# Design review: a nanobody against YieP

## The starting interface

The target was the putative HTH-type transcriptional regulator YieP from Alphaproteobacteria, and the binder was a nanobody (VHH), numbered here sequentially along its chain. All structures and binding effects below are model predictions, not experimental findings.

Target sequence: MKSREHHEQDRSLRIHQSVARQLGIAILSGEYLPGHVLGGEIGASEALRVSRTAYREGIRLLTAKGLLESRPKAGTHVTPRSRWNMLDPDLLAWMFLSGRPDPRFVRELFELRGLIEPPAAAMAAARRTDDHVRQLRAALDIMREEGLATAEGRAADQRFHSTILEAADNELLASLSSSVGSAVTWTTRFKQERSIDPRPSFADHLAVFDGIAAADPVRARAAMEELLRLALEDMGITGEPEAGAANASPNPGA

Starting design: EVQLVESGGGLVQPGGSLRLSCAASDYLSRFERMGWYRQAPGKGREFVAAILLLGITLYADSVKGRFTISRDNSKNTVYLQMNSLRAEDTAVYYCAAIDFDNIYPDYWGQGTQVTVSS

A model of the two together, with the target as the first chain:
Amino acid sequence: MKSREHHEQDRSLRIHQSVARQLGIAILSGEYLPGHVLGGEIGASEALRVSRTAYREGIRLLTAKGLLESRPKAGTHVTPRSRWNMLDPDLLAWMFLSGRPDPRFVRELFELRGLIEPPAAAMAAARRTDDHVRQLRAALDIMREEGLATAEGRAADQRFHSTILEAADNELLASLSSSVGSAVTWTTRFKQERSIDPRPSFADHLAVFDGIAAADPVRARAAMEELLRLALEDMGITGEPEAGAANASPNPGA
Amino acid sequence: EVQLVESGGGLVQPGGSLRLSCAASDYLSRFERMGWYRQAPGKGREFVAAILLLGITLYADSVKGRFTISRDNSKNTVYLQMNSLRAEDTAVYYCAAIDFDNIYPDYWGQGTQVTVSS
């Protein structure tokens, strides 16, 4: 097969994913509320620069994620939020891509991480292999060298957290690694975009690594709890009313 | 290599209006989304508005109802109509464009100053 055909297939897939992403961002941002019926706002394919096939494939993807439902003769509509697969990495990403993630959503995301990652770090300390330790060290080295302001450093940060879930040696926890990784990526990017001088987090990650490498479950858990506490503080969220007011305010705090 | 050139900034009284323009050196359809960000002194860049390839528009809560993003594909130009301006809208406004499959803006303009003072 020719390299040109491979590139053209990749381009077509990206266009298909772009339709789902754009509609997903509109849904998760609240521009398209539950009950909204698609069609009138996403008019003729010429004006949208996508084929009807690409549009339909985007709809199928969003339907599979729980965001849309098609009914005979009633069209396609946005489902209630209770139907949304909120742990889907794409939905997590689209929430932040709107440029205005709900502070309540951010707090709830950290609550979820606090239920999963500290116990997973303790389990990893008890169950990790030498290969897991090597992978964690490699990710740390990249984070130190590249910093979290770079794509490479953020990818290493994501790998650090997902390797911990894998090292916990629990297949059900490992199945959450893509969702947790997406949460790490997006909360880190949100912090970097809002801060002129973000607090360095390398030492926090090193403390977690040290607990895992030492095979010390209590130390690993405590280090991860501290990492998450500090990361949430860095988001600038200190209680729902205050965090919501700061994000919504046009005053110098927002 | 894409160039974005903003224009239309200036000094305006509270309650006034300005219209920003962003001329792109390439077709607008090349990008997944285009938009406006702003940066007040001592702060990071913050999202203002975006227009997606499919025509969907997004706004920061602080500007919703007052600002309108639009585009003219034949002129490769994106606009930001800013009405009911407030002192807190004072900032350098940057045009930005995001390629497909990218998360952050890949291209930025040089910025245009908007100052709202009584």

The binder's CDR1 and CDR2 lay along the target helix carrying S18, R21 and Q22. Binder E32 formed a salt bridge with target R21, while L52, L54 and I56 clustered around target Q22. In CDR3, I103 and Y104 reached a second patch that included target L97, R154, W186 and R189. Every substitution below was made in the binder.

## CDR1 and CDR2 along the Q22 helix

In trial 1, R to W at position 33 and L to K at position 54 were predicted to render the binder far less potent than the starting design. No reliable pose emerged. R33 had sat near the like-charged target R21, and L54 against target V19, Q22, L48 and V50. Putting a charge in that mostly nonpolar pocket was plausibly costly, though the tryptophan may have contributed.

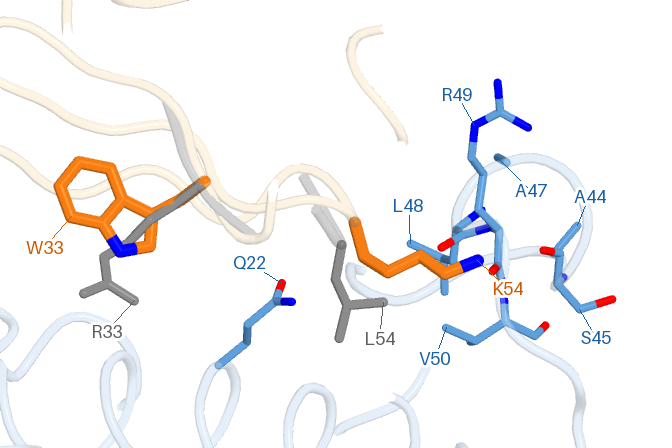
L to K at 54 and R to W at 33, laid onto the earlier pose near target Q22, L48 and V50, with old side chains gray, new ones orange and target residues blue. Each close-up shows one of several predicted models, with close polar atoms joined by dashes; the text goes by what most predictions agree on, which may be fewer bonds.

Under trial 2's substitutions, L to G at position 52 and L to I at position 58, predicted affinity went down. Glycine kept little of leucine's contact with target Q22, and I58 retained target I25 but not E31. The pose shifted, and the thinner CDR2 packing may explain the loss.

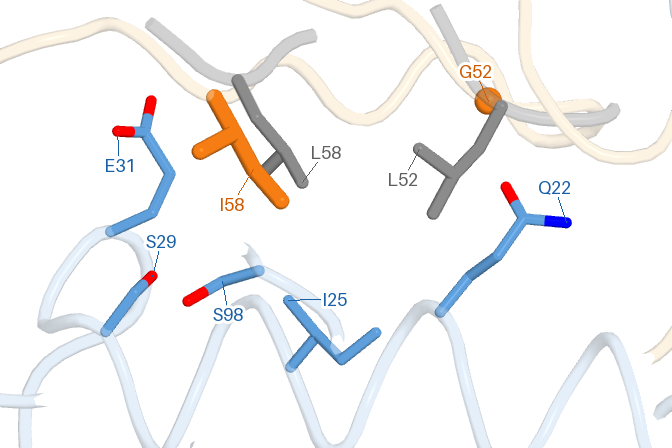
L to G at 52 and L to I at 58, with target Q22, I25 and E31.

## CDR3 and the neighbouring loops

In trial 3, the modelled effect on binding of Y to S at position 59 and Y to L at position 104 was roughly neutral. Position 59 lost its backbone hydrogen bond to target R100. L104 still lay against target R189 and E193 but no longer reached R154, while binder F100 picked up target I15. Neither tyrosine seemed essential in this pose.

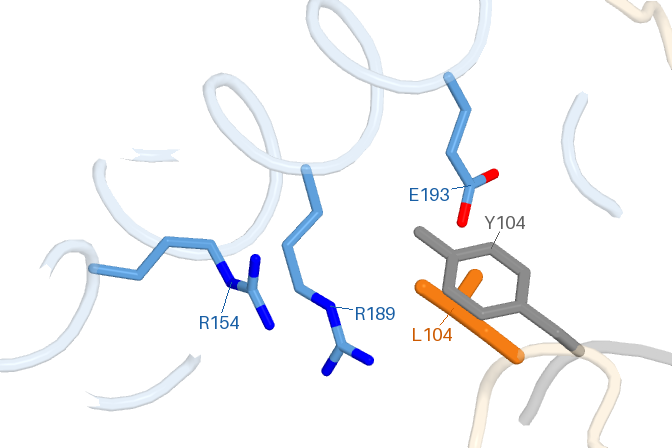
Y to L at 104, with target R154, R189 and E193.

Following L to R at position 58 and I to L at position 103, the trial 4 binder was expected to bind far less tightly. It could not be placed with confidence. L58 had rested on target I25 and E31, and I103 on target L97, W186 and R189. A charge beside I25 or altered branching beside W186 could have spoiled the fit.

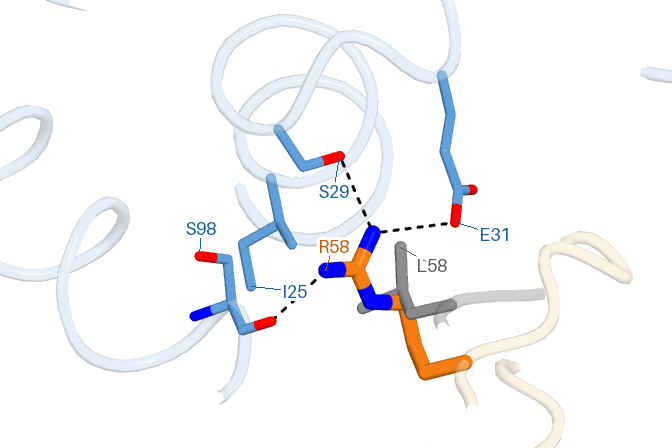
L to R at 58, with target I25, S29, E31 and S98.

Trial 5 combined L to H at position 52 with I to Q at position 103, which was predicted to leave the binder far less potent than the running best. Again the pose was uncertain. Polar groups replaced the hydrocarbon covering target Q22, L97 and W186, and probably suited those surfaces less well.

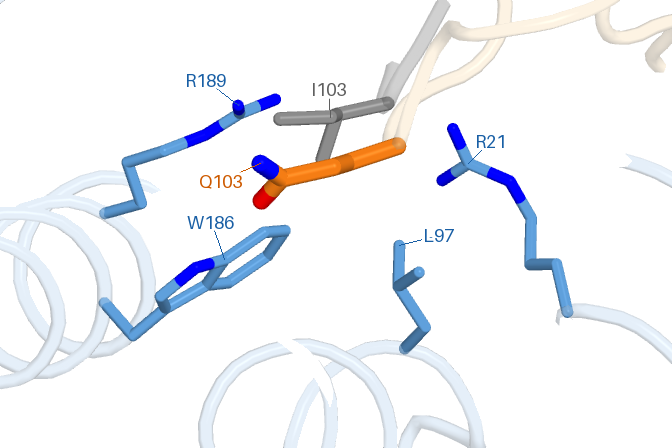
I to Q at 103, laid onto the earlier pose, with target R21, L97, W186 and R189.

Under D to S at position 101 and Y to N at position 104, in trial 6, computed affinity held about steady. D101 had only grazed target R21, and S101 only grazed target R14. N104 traded tyrosine's packing for a hydrogen bond to target R189, suggesting that a small neutral amide could stand in for the ring.

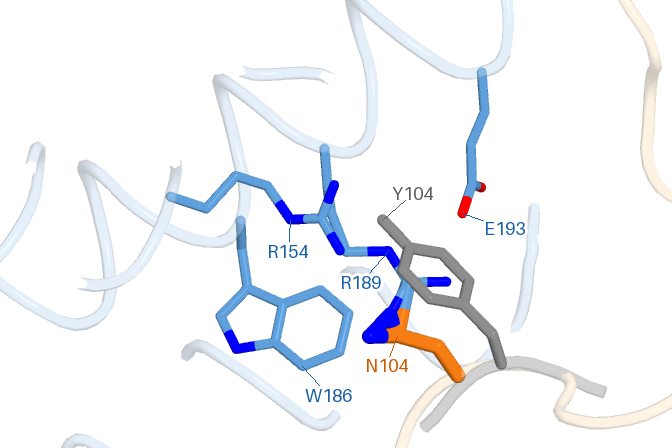
Y to N at 104, with target R154, W186, R189 and E193.

In trial 7, the predicted effect of E to H at position 32 and I to W at position 56 was a large reduction in binding. No dependable complex was modelled. Histidine removed the acid that had paired with target R21 and hydrogen-bonded to S18. Tryptophan may also have been too bulky for isoleucine's place among target Q22, L23, A26 and Y32.

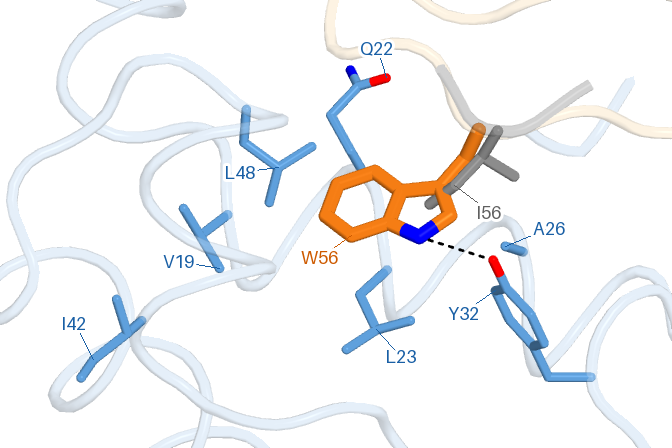
I to W at 56, with target Q22, L23, A26 and Y32.

Following F to V at position 100 and D to E at position 101, the trial 8 binder was predicted to bind more tightly. Position 100 exchanged packing on target S18 for a backbone hydrogen bond to target R21. E101, one methylene longer than aspartate, formed a salt bridge with target R14. Binder R33 also left the vicinity of R21 and hydrogen-bonded to the backbone of target L97. Better charge pairing was a likely reason, though neither substitution was tested alone. Both were carried forward in the new running best.

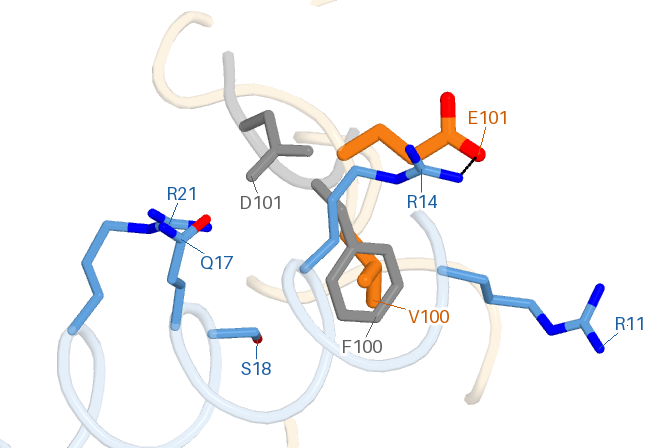
F to V at 100 and D to E at 101, with target R14, S18 and R21.

## The CDR2 pocket and its surroundings

In trial 9, L to R at position 54 and Y to E at position 104 were expected to make the binder far less potent than the running best. The pose could not be trusted. L54 had been nestled among target V19, Q22, L23 and L48, and Y104 against target W186 and R189. As in trial 1, a charge in the pocket was suspect, but so was an acid beside W186.

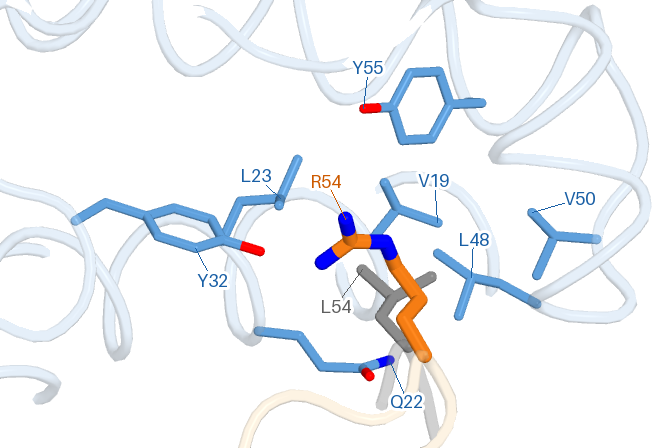
L to R at 54, laid onto the earlier pose, with target V19, Q22, L23 and L48.

Under L to I at both positions 54 and 58, predicted affinity fell sharply in trial 10. I54 kept its backbone hydrogen bond to target Q22 but swapped V19 and L23 for I15, and I58 made only glancing contacts. The binder shifted, losing the hydrogen bonds from its E32 to target S18 and its V100 to target R21. Hydrophobicity hardly changed, so shape probably mattered.

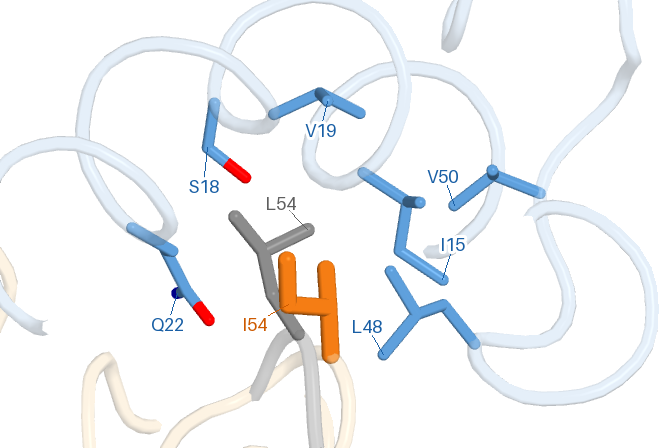
L to I at 54, with the old binder laid onto the new pose, near target I15, V19, Q22 and L48.

For trial 11, the computed effect of E to D at position 32 and V to T at position 100 was a reduction in binding. The shorter acid kept the salt bridge with target R21, but hydrogen-bonded to target Q22 instead of S18 and lost its packing. T100 lacked the backbone bond to R21. The pose moved, and new CDR1 contacts with target H7 and R11 apparently did not compensate.

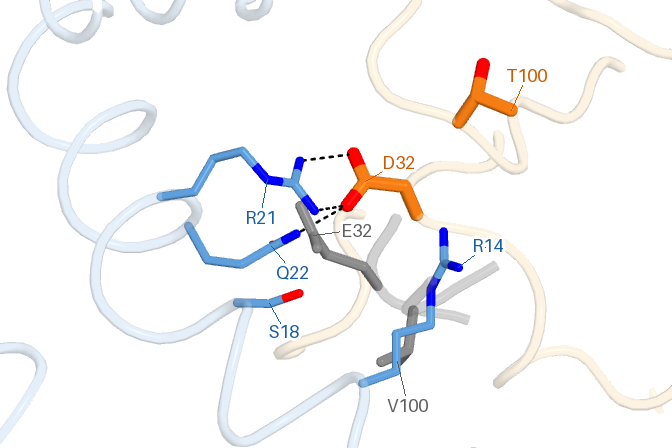
E to D at 32 and V to T at 100, with target R14, S18, R21 and Q22.

Following L to S at position 53 and L to K at position 58, the trial 12 binder was predicted to bind far less tightly. It found no convincing pose. L53 had bonded to target Q22 through its backbone, so any harm from serine may have come through loop shape. Lysine put a charge where leucine had covered target I25 and S98.

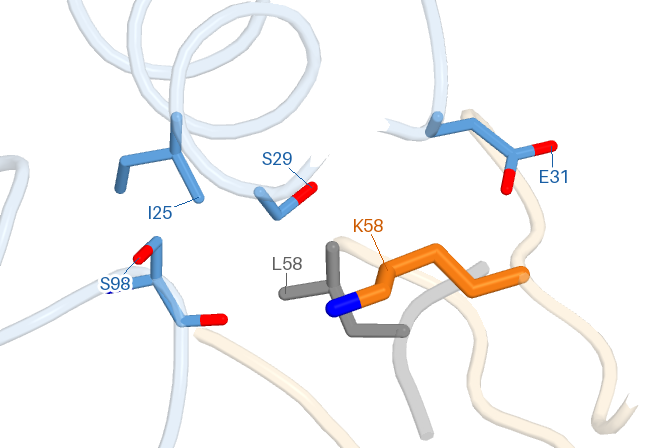
L to K at 58, with target I25, S29, E31 and S98.

In trial 13, L to V at position 54 and Y to F at position 104 were predicted to render the binder less potent than the running best. The binder adopted a different pose. V54 stayed in the pocket, touching target V50 instead of L23, while F104 left target W186 and R189 for F190, E193 and R194. The contacts did not show which change was responsible.

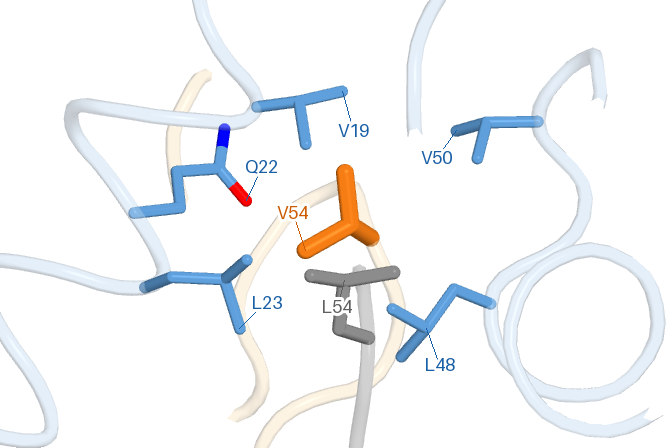
L to V at 54, with target V19, Q22, L23, L48 and V50.

Under L to F at position 54 and E to W at position 101, modelled affinity dropped steeply in trial 14. F54 spread onto target I15, S18 and V50, and W101 lay against target D10 and R14 but could not form the salt bridge. The pose shifted, and binder V100 lost its bond to target R21. Broader packing apparently did not repay those polar losses.

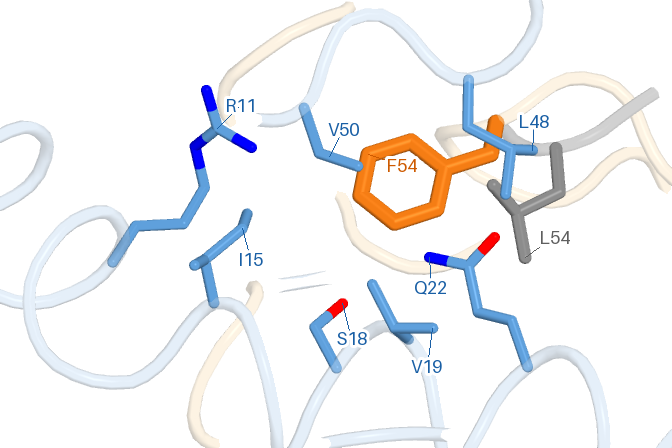
L to F at 54, with target I15, S18, V19, Q22, L48 and V50.

In trial 15, the predicted effect of L to V at both positions 53 and 54 was a large reduction in binding. Position 53 lost its backbone hydrogen bond to target Q22. V54 kept its own but lost target V19 and L23, and the pose moved. Adjacent β-branched residues may have distorted the loop.

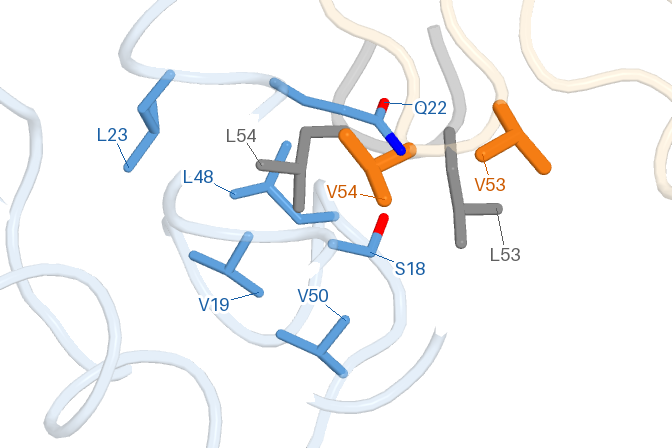
L to V at 53 and 54, with target S18, V19, Q22, L23 and L48.

## CDR3 beside R154 and R189

Following P to E at position 105 and D to T at position 106, the trial 16 binder was predicted to bind far more tightly. Neither original residue had made lasting contact with the target. E105 formed a salt bridge with target R154 and a hydrogen bond to the backbone of target A151, while T106 hydrogen-bonded to target R189. The pose shifted, bringing framework R45 against target E193 and R194. Removing proline may also have freed the loop, though the individual contributions could not be separated. Both substitutions entered the running best.

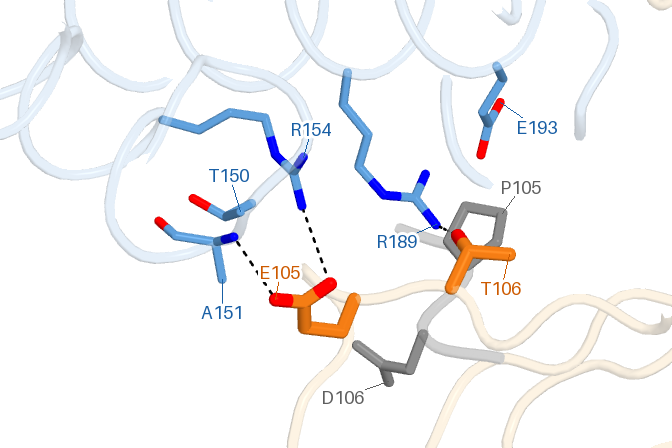
P to E at 105 and D to T at 106, with the old binder laid onto the new pose, near target A151, R154 and R189.

In trial 17, L to K at position 58 and Y to D at position 104 were expected to leave the binder far less potent than the running best. No credible pose remained. L58 had lain against target E31 and S98. Y104 had rested on target T185 and W186, with backbone hydrogen bonds to target R154 and R189. The nearby opposite charges evidently did not rescue this pair, and either substitution could have caused the loss.

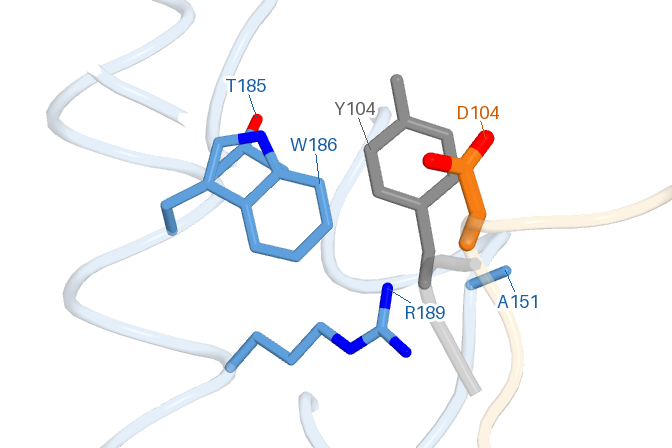
Y to D at 104, with target A151, T185, W186 and R189.

## The whole complex

The best design overall came from trial 16 and differed from the start by V100, E101, E105 and T106, all in CDR3. It was predicted to bind far better than the starting design, with a confidently modelled interface.

Final design: EVQLVESGGGLVQPGGSLRLSCAASDYLSRFERMGWYRQAPGKGREFVAAILLLGITLYADSVKGRFTISRDNSKNTVYLQMNSLRAEDTAVYYCAAIDVENIYETYWGQGTQVTVSS

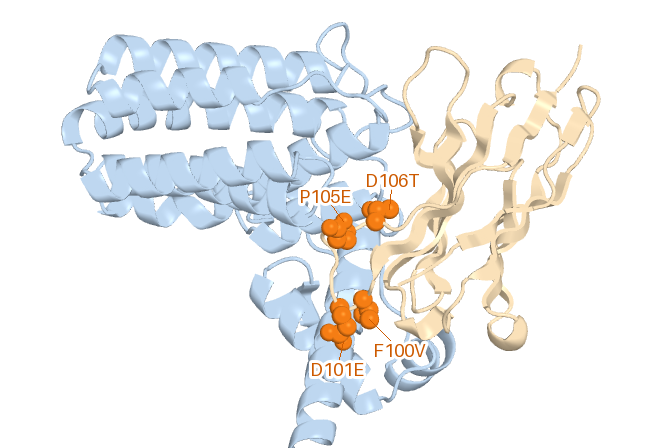
The final complex, with the target pale blue, the binder pale orange and the side chains that differ from the start as orange spheres.

## What YieP wants from a binder

The predictions favored glutamates placed to reach the target's arginines: binder E32 to R21, E101 to R14 and E105 to R154. They also favored a hydrogen-bonding threonine at 106 for target R189, and valine at 100, whose backbone met target R21.

Around target Q22, the predictions favored keeping leucine at binder positions 52, 53, 54 and 58 and isoleucine at 56, along with the backbone hydrogen bonds from 53 and 54. Isoleucine at 103 was preferred against target L97 and W186. Position 104 accepted leucine or asparagine in the starting design, although tyrosine remained in the final one.

The changes to avoid were positive charge at 54 or 58, an acid at 104, tryptophan at 56 and any reshaping of L54. Every variant with one of these was predicted to bind less well, but each carried a second substitution, so these preferences remain inferences.